# A minibinder on the strand edges of a bacterial acyltransferase

Target, an acyltransferase from Gammaproteobacteria: MSNVTIYSETSITVGDNTLLGAGVKIWDTDFHSLDAKIRMTPGDRGVSAAISIGKNCFIGAGSMILKGVSIGDNAVIGAGSVVAKDVPDNEVWAGNPCRFIKKICP

Starting minibinder, 93 residues: QHRFRNRIRVQVYDPNSGRLLEFEFDDDGVSQRRYRKPPPPPKPLFVRVTIDSSSPSPGLHIRPRREGDTLSVHVRFGDREYDFVLPPDEPPQ

Predicted structure:
Amino acid sequence: MSNVTIYSETSITVGDNTLLGAGVKIWDTDFHSLDAKIRMTPGDRGVSAAISIGKNCFIGAGSMILKGVSIGDNAVIGAGSVVAKDVPDNEVWAGNPCRFIKKICP
Amino acid sequence: QHRFRNRIRVQVYDPNSGRLLEFEFDDDGVSQRRYRKPPPPPKPLFVRVTIDSSSPSPGLHIRPRREGDTLSVHVRFGDREYDFVLPPDEPPQ
């Protein structure tokens, strides 16, 4: 049983045939302001930005996909990664912070 | 070959009413619709989606939108599209 959690405030898209590993989290919002003064106010709110994950991706277990990220088609994200930047088509990325590992040749 | 079915649980929290609306989707469509009053969540998410799948899924698009007192969520799952509204149009009983 995989427990994939998505928190969407604006828009999240996951393409066809993408595998989301167990415990993957996809959040298109910061939830709260990065400014500590604002966090103490009733108007506190995080920045939100749409997430798009392409088709035929493999998102490794326990990874987090953060606001505003685009992941291209056929991309692979290593387990336990924190993805805060765009990932091109046909690449393997991993880590916290997530970074390029290798290109996948079709 | 597809022994495992994809199941998607969508939780829509309306902070105005404190209600939680839950839907489940599977490969055959919407299988459940429930209303609950959970403890208040931490501040303020309009839509939480939990995906319970161990296999590749059909495409998924989730777009929440608040218009006045109404929270709506558009969900596309594979070839199927759904629109959910809080508060619901039709109360129970």
């Amino acid at each position: 049983m995989s427990n994939v959690t998505i928190y969407s405030e604006t828009s999240i898209t996951v393409g066809d045939n993408t595998l989301l590993g167990a415990g993957v989290k996809i959040w298109d919002t910061d939830f709260h302001s990065l400014d500590a003064k604002i966090r103490m106010t009733p108007g506190d709110r995080g920045v939100s930005a749409a997430i798009s994950i392409g088709k035929n991706c493999f998102i490794g277990a326990g990874s987090m996909i953060l606001k505003g990220v685009s992941i291209g088609d056929n991309a692979v994200i290593g387990a336990g990664s924190v993805v805060a930047k765009d990932v091109p088509d046909n690449e393997v990325w991993a880590g916290n912070p997530c970074r390029f590992i290798k290109k996948i040749c079709p | 070959q597809h022994r495992f079915r994809n199941r998607i649980r969508v939780q829509v929290y309306d902070p105005n009413s404190g209600r939680l609306l839950e839907f489940e989707f599977d490969d055959d469509g919407v299988s459940q619709r429930r209303y609950r009053k959970p403890p208040p969540p931490p501040k303020p998410l309009f839509v939480r989606v939990t995906i319970d799948s161990s296999s590749p899924s059909p495409g998924l698009h989730i777009r929440p939108r608040r218009e006045g007192d109404t929270l709506s969520v558009h969900v596309r799952f594979g070839d199927r599209e759904y629109d959910f509204v809080l508060p619901p149009d039709e109360p129970p009983q």

The site is formed by the strands and loops at the target's N-terminal end. The binder's fourth strand pairs with target Val4, Ile6 and Ser8 through backbone hydrogen bonds, and its fifth does the same with Ile12 and Val14. The binder loop between them reaches target Ser2 and the stretch from Asp16 to Thr18.

All structures and effects on binding described here are a prediction model's presumably sensible estimates, and none has been measured.

## The outlying loops

The first round makes Arg5→His in a binder loop, where the arginine has no lasting contact with the target. Predicted binding is unchanged. Histidine makes no contact either, which probably explains why the loss of a positive charge goes unnoticed. The starting design remains the current lead.

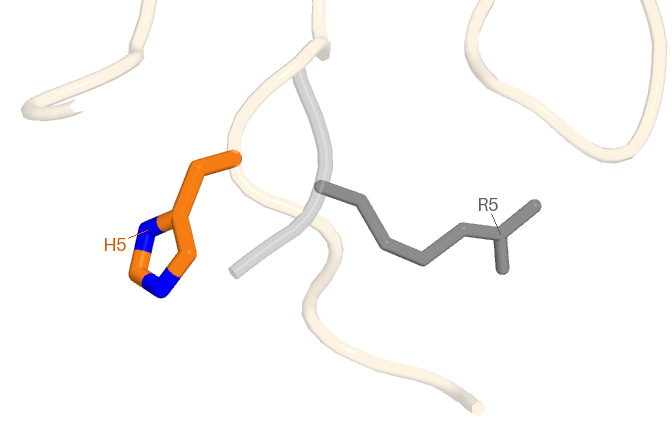
Arg5→His, with no target residue near enough to draw; close-ups show the old side chain in gray, the new one in orange and target residues in blue. Each close-up shows one of several predicted models, with close polar atoms joined by dashes; the discussion ignores those that don't recur across predictions.

Pro41→Gly alters the proline-rich loop ahead of the binder's fourth strand, at another position with no steady hold on the target. The variant is predicted to bind better and becomes the current lead. Glycine also stays clear of the target, so contacts do not explain the gain. A more flexible backbone may let the following strand settle more easily.

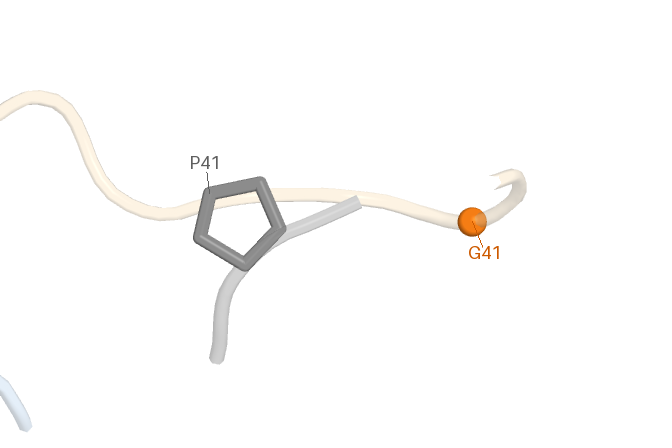
Pro41→Gly, with the old binder laid onto the new pose and no target residue close enough to show.

## The connecting loop and the fourth strand

Ser57→Ile changes a binder residue in the connecting loop whose backbone hydrogen-bonds with target Asn17. This mutation comes out ahead in the prediction and is carried forward. Isoleucine keeps that bond, pairs with Thr18 as well and rests against Val14, although binder Gly59 loses its bond to target Asp16. The likely benefit is that a branched hydrocarbon covers a nonpolar surface that serine leaves exposed.

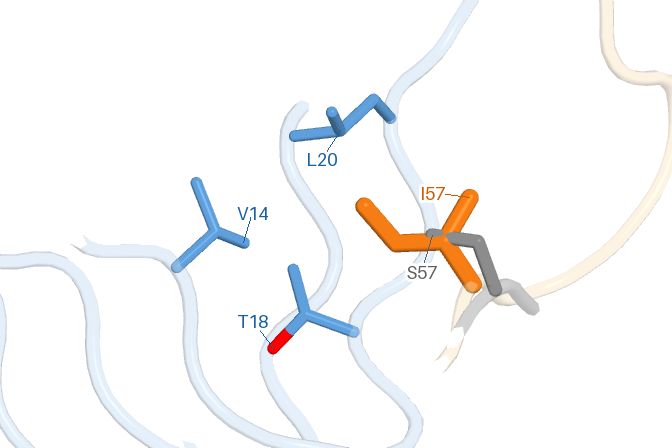
Ser57→Ile beside target Val14, Thr18 and Leu20.

On the fourth strand, Ile51→Gln replaces a residue that meets target Val4 through both backbone pairing and side-chain packing. Predicted binding is reduced, and the current lead stands. Glutamine only grazes target Ser2, Asn3, Val4 and Leu20, the pairing with Val4 is gone, and binder Ser53 loses its bond to target Ser2. A polar amide seems poorly suited to these hydrophobic surroundings.

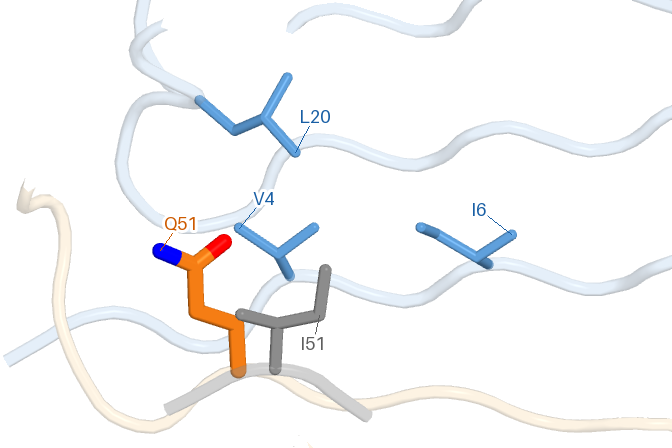
Ile51→Gln near target Val4, Ile6 and Leu20.

Ile51→Leu exchanges the same isoleucine, paired with and lying against target Val4, for its isomer. The prediction shows no appreciable difference, so isoleucine stays. Leucine preserves both interactions with Val4, suggesting that hydrophobic character matters more here than where the side chain branches.

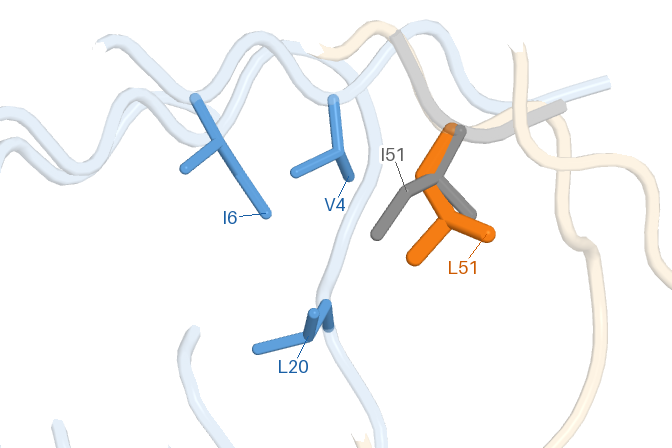
Ile51→Leu with target Val4, Ile6 and Leu20.

The next round combines Pro44→His/Ile51→Leu. Binder Pro44, in the loop before the fourth strand, has no stable target contact, while Ile51 holds target Val4 as before. The pair outperforms the current lead in silico, and both mutations are kept. His44 lightly brushes target Glu9, Phe31 and Asp44, and Leu51 retains the backbone pairing with Val4. Since leucine alone made no difference, the gain probably comes from histidine or from the combination. A polar ring may suit the nearby acidic residues, though such faint contacts are thin evidence.

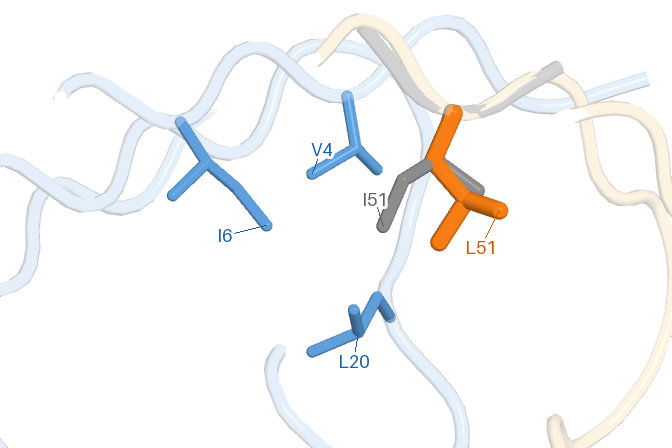
The Ile51→Leu half of the double mutation, with target Val4, Ile6 and Leu20.

Gly59→Tyr puts an aromatic ring at the end of the connecting loop, where the binder backbone is again hydrogen-bonded to target Asp16. The result is computed to be neutral, and glycine is retained. Tyrosine makes the same backbone bond and adds no steady contact of its own, so this interaction appears largely indifferent to the side chain.

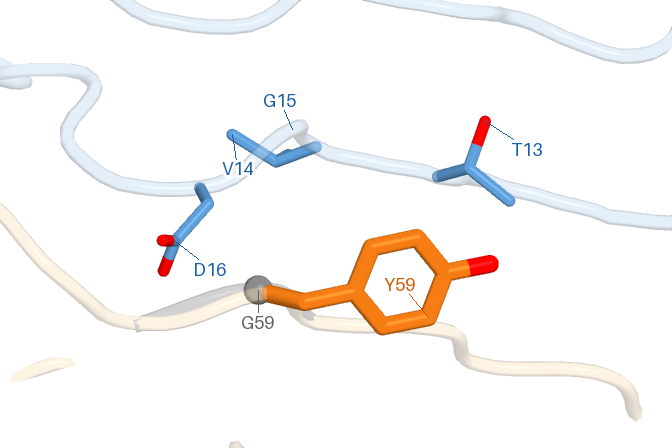
Gly59→Tyr alongside target Thr13, Val14, Gly15 and Asp16.

Leu51→Gln removes the binder leucine whose backbone pairs with target Val4. The variant is predicted to bind worse and is set aside. This time glutamine preserves the pairing and even gains a backbone hydrogen bond to target Ser2. Hydrogen bonds apparently cannot make up for a polar side chain in a place where isoleucine and leucine both fit.

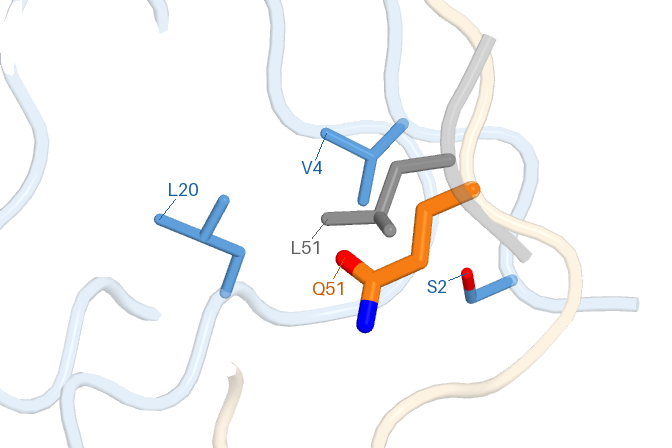
Leu51→Gln next to target Ser2, Val4 and Leu20.

## The loop over Val14 to Leu20

Ile57→Ala shortens the binder side chain that lies against target Val14 while its backbone pairs with Asn17 and Thr18. The change is computed to be unfavorable, leaving isoleucine in place. Alanine keeps both backbone bonds but no longer reaches Val14. This supports the inference that isoleucine's advantage over serine comes from nonpolar packing.

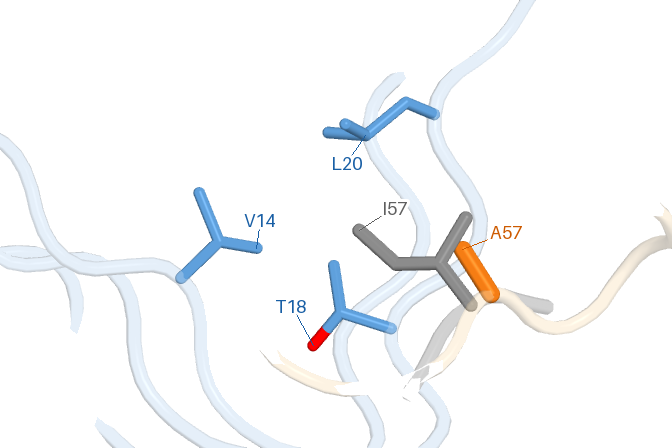
Ile57→Ala facing target Val14, Thr18 and Leu20.

One position earlier, Pro56→Trp replaces a binder proline that sits against target Asn17 and Leu19. It underperforms in silico and is not adopted. Tryptophan touches the same residues, and binder Ser55 even gains a backbone bond with target Leu20, so the contacts do not account for the loss. Proline's ring may hold the loop in a shape that suits the target.

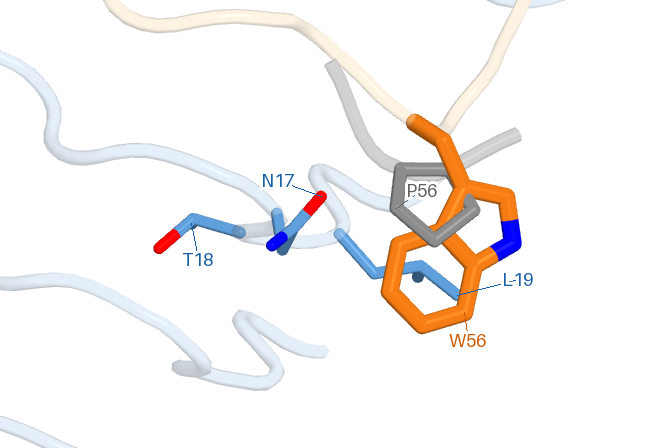
Pro56→Trp with target Asn17, Thr18 and Leu19.

Pro56→Leu puts an aliphatic side chain in place of that proline, over target Asn17 and Leu19. The variant comes out behind in the prediction, and proline stays. Leucine also maintains both contacts. When two different hydrophobic residues reach the same partners yet fare worse, the backbone restraint that both lack is a plausible cause.

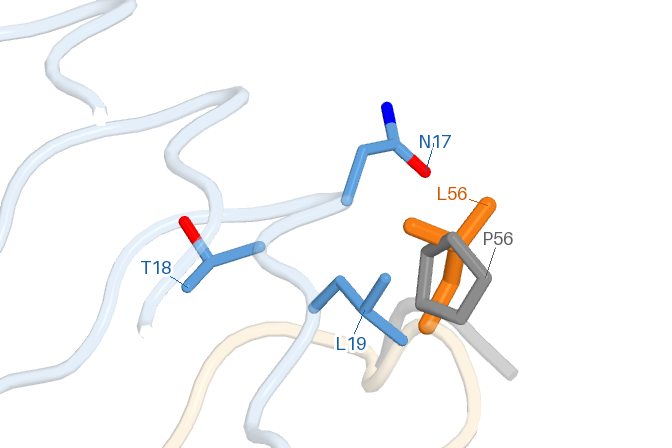
Pro56→Leu with target Asn17, Thr18 and Leu19.

Ile57→Phe enlarges the binder residue that covers target Val14 and pairs with Asn17 and Thr18. Predicted binding is reduced, so the current lead keeps isoleucine. Phenylalanine touches both Val14 and Leu20 but gives up the backbone bond with Thr18, perhaps because its bulk displaces the loop. The position seems to need enough size to reach Val14, which serine and alanine lack, without disturbing the pairing.

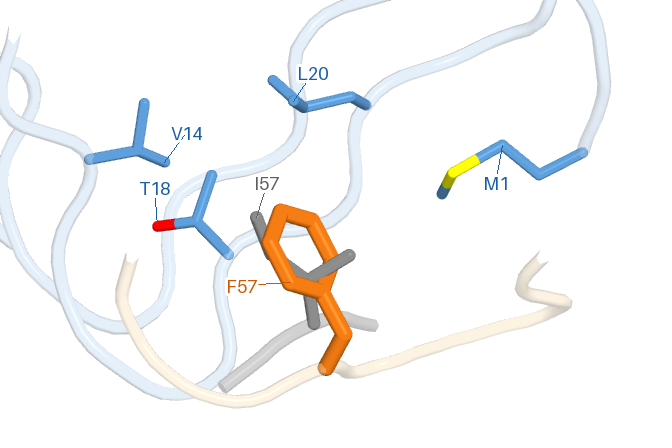
Ile57→Phe among target Met1, Val14, Thr18 and Leu20.

## The paired strands and their flanks

Arg48→Ile changes a residue in the binder's fourth strand that leans on target Tyr7. Predicted binding is improved, and the variant becomes the current lead. Isoleucine keeps the Tyr7 contact, while binder His44 settles against target Glu9 and binder Leu51 against target Val4. A β-branched residue favors strand geometry and offers the aromatic ring a compact nonpolar surface, either of which could explain the gain over a flexible, charged arginine.

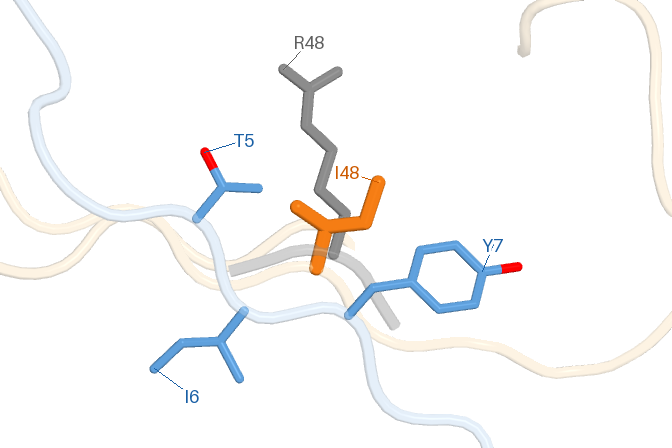
Arg48→Ile across from target Thr5, Ile6 and Tyr7.

In the fifth strand, Leu60→Lys replaces a binder residue whose backbone pairs with target Val14. The variant is predicted to bind much worse and is dropped. Lysine touches Val14 but loses the pairing. The damage extends into the loop, where binder Ile57 parts from target Val14 and binder Pro56 from target Leu19. A charge near target Ile6, Val14 and Leu20 probably unsettles the whole hydrophobic cluster.

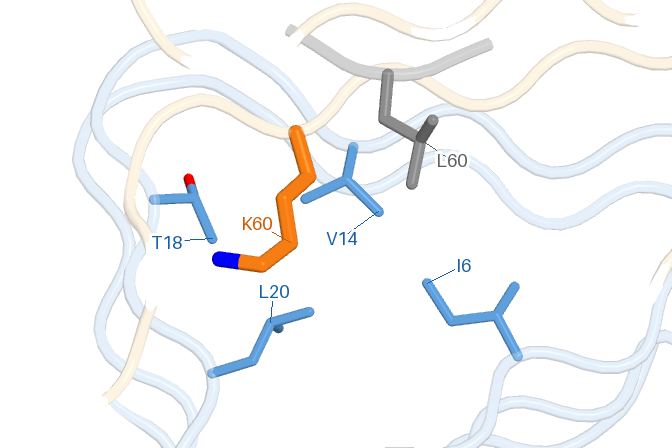
Leu60→Lys amid target Ile6, Val14, Thr18 and Leu20.

Ser54→Ala removes a hydroxyl from the connecting loop, at a binder position that has no persistent target contact in the current lead. The mutation is computed to be favorable and is carried forward. Alanine makes no steady contact either, leaving the gain unexplained by the interface. An effect on the loop's preferred shape is possible.

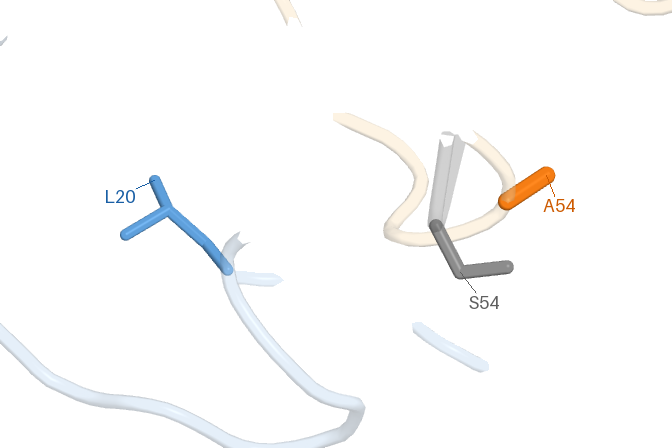
Ser54→Ala near target Leu20.

Asp52→Glu lengthens an acidic side chain at the end of the binder's fourth strand, where aspartate only skims target Asn3. The variant falls far behind in the prediction, and aspartate is retained. Glutamate makes glancing contact with target Met1, Ser2 and Asn3, which hardly explains so large a loss. Because the charge is the same, geometry is the likelier cause: the shorter aspartate may help the chain turn from strand into loop.

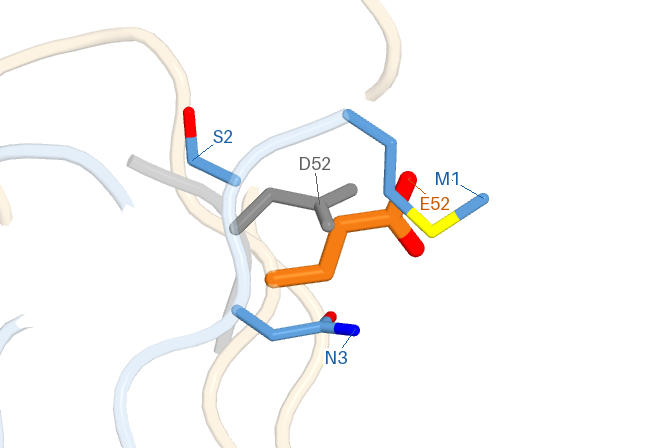
Asp52→Glu beside target Met1, Ser2 and Asn3.

## The binder's N-terminal loop

Arg5→His is made again, now in the current lead, where the arginine still has no regular contact with the target. Predicted binding is once more essentially unchanged, and arginine stays. Histidine likewise remains out of contact, as expected for a position away from the interface.

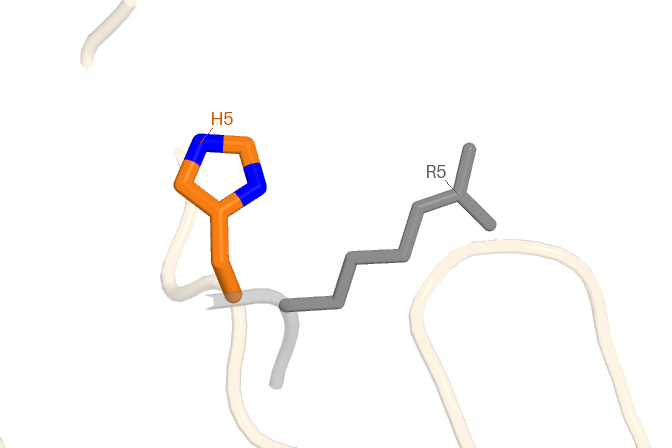
Arg5→His, with no target residue within drawing range.

## The assembled interface

The best design overall carries Pro41→Gly/Pro44→His/Arg48→Ile/Ile51→Leu/Ser54→Ala/Ser57→Ile. It is predicted to bind far better than the starting design, and its interface is modelled with confidence.

Final minibinder: QHRFRNRIRVQVYDPNSGRLLEFEFDDDGVSQRRYRKPPPGPKHLFVIVTLDSASPIPGLHIRPRREGDTLSVHVRFGDREYDFVLPPDEPPQ

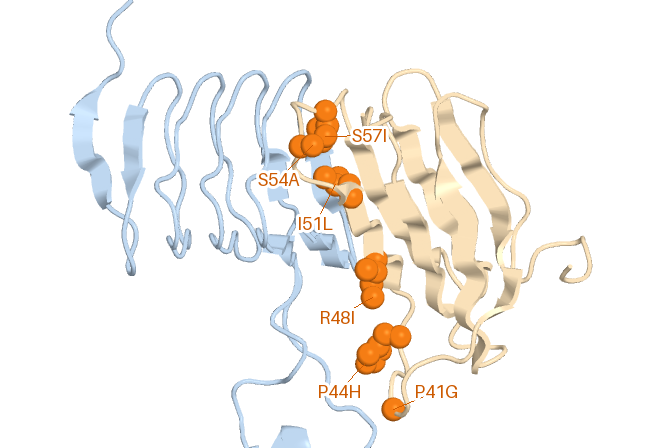
The whole final complex, with the target in pale blue, the binder in pale orange and the side chains that differ from the start as orange spheres.

## What the target asks of a binder

The predictions favor a binder that pairs with the target's exposed backbone along both strands. Binder Val47, Val49 and Leu51 bond with target Ser8, Ile6 and Val4, while binder Leu60 and Ile62 bond with target Val14 and Ile12. Between the strands, binder Ile57 and Gly59 secure target Asp16 to Thr18. Binder Pro64 covers target Ser8 to Thr10, and at the margins binder His44 meets target Arg45 and binder Ser53 meets target Gly21 and Ala22.

Around this framework, the favored side chains are aliphatic and of medium size: isoleucine at binder position 48 against target Tyr7, leucine or isoleucine at 51 against target Val4, isoleucine at 57 against target Val14, and leucine at 60. The predictions also prefer proline at 56 and aspartate at 52, along with glycine at 41 and alanine at 54, possibly all for their effects on binder shape. Positions 5 and 59 tolerate the replacements tried.

The changes to avoid are a polar residue at 51, a side chain at 57 that is too small or too bulky, and replacement of Pro56 with a larger hydrophobic residue. The heaviest predicted penalties come from lysine in the hydrophobic cluster at 60 and from the seemingly conservative glutamate at 52.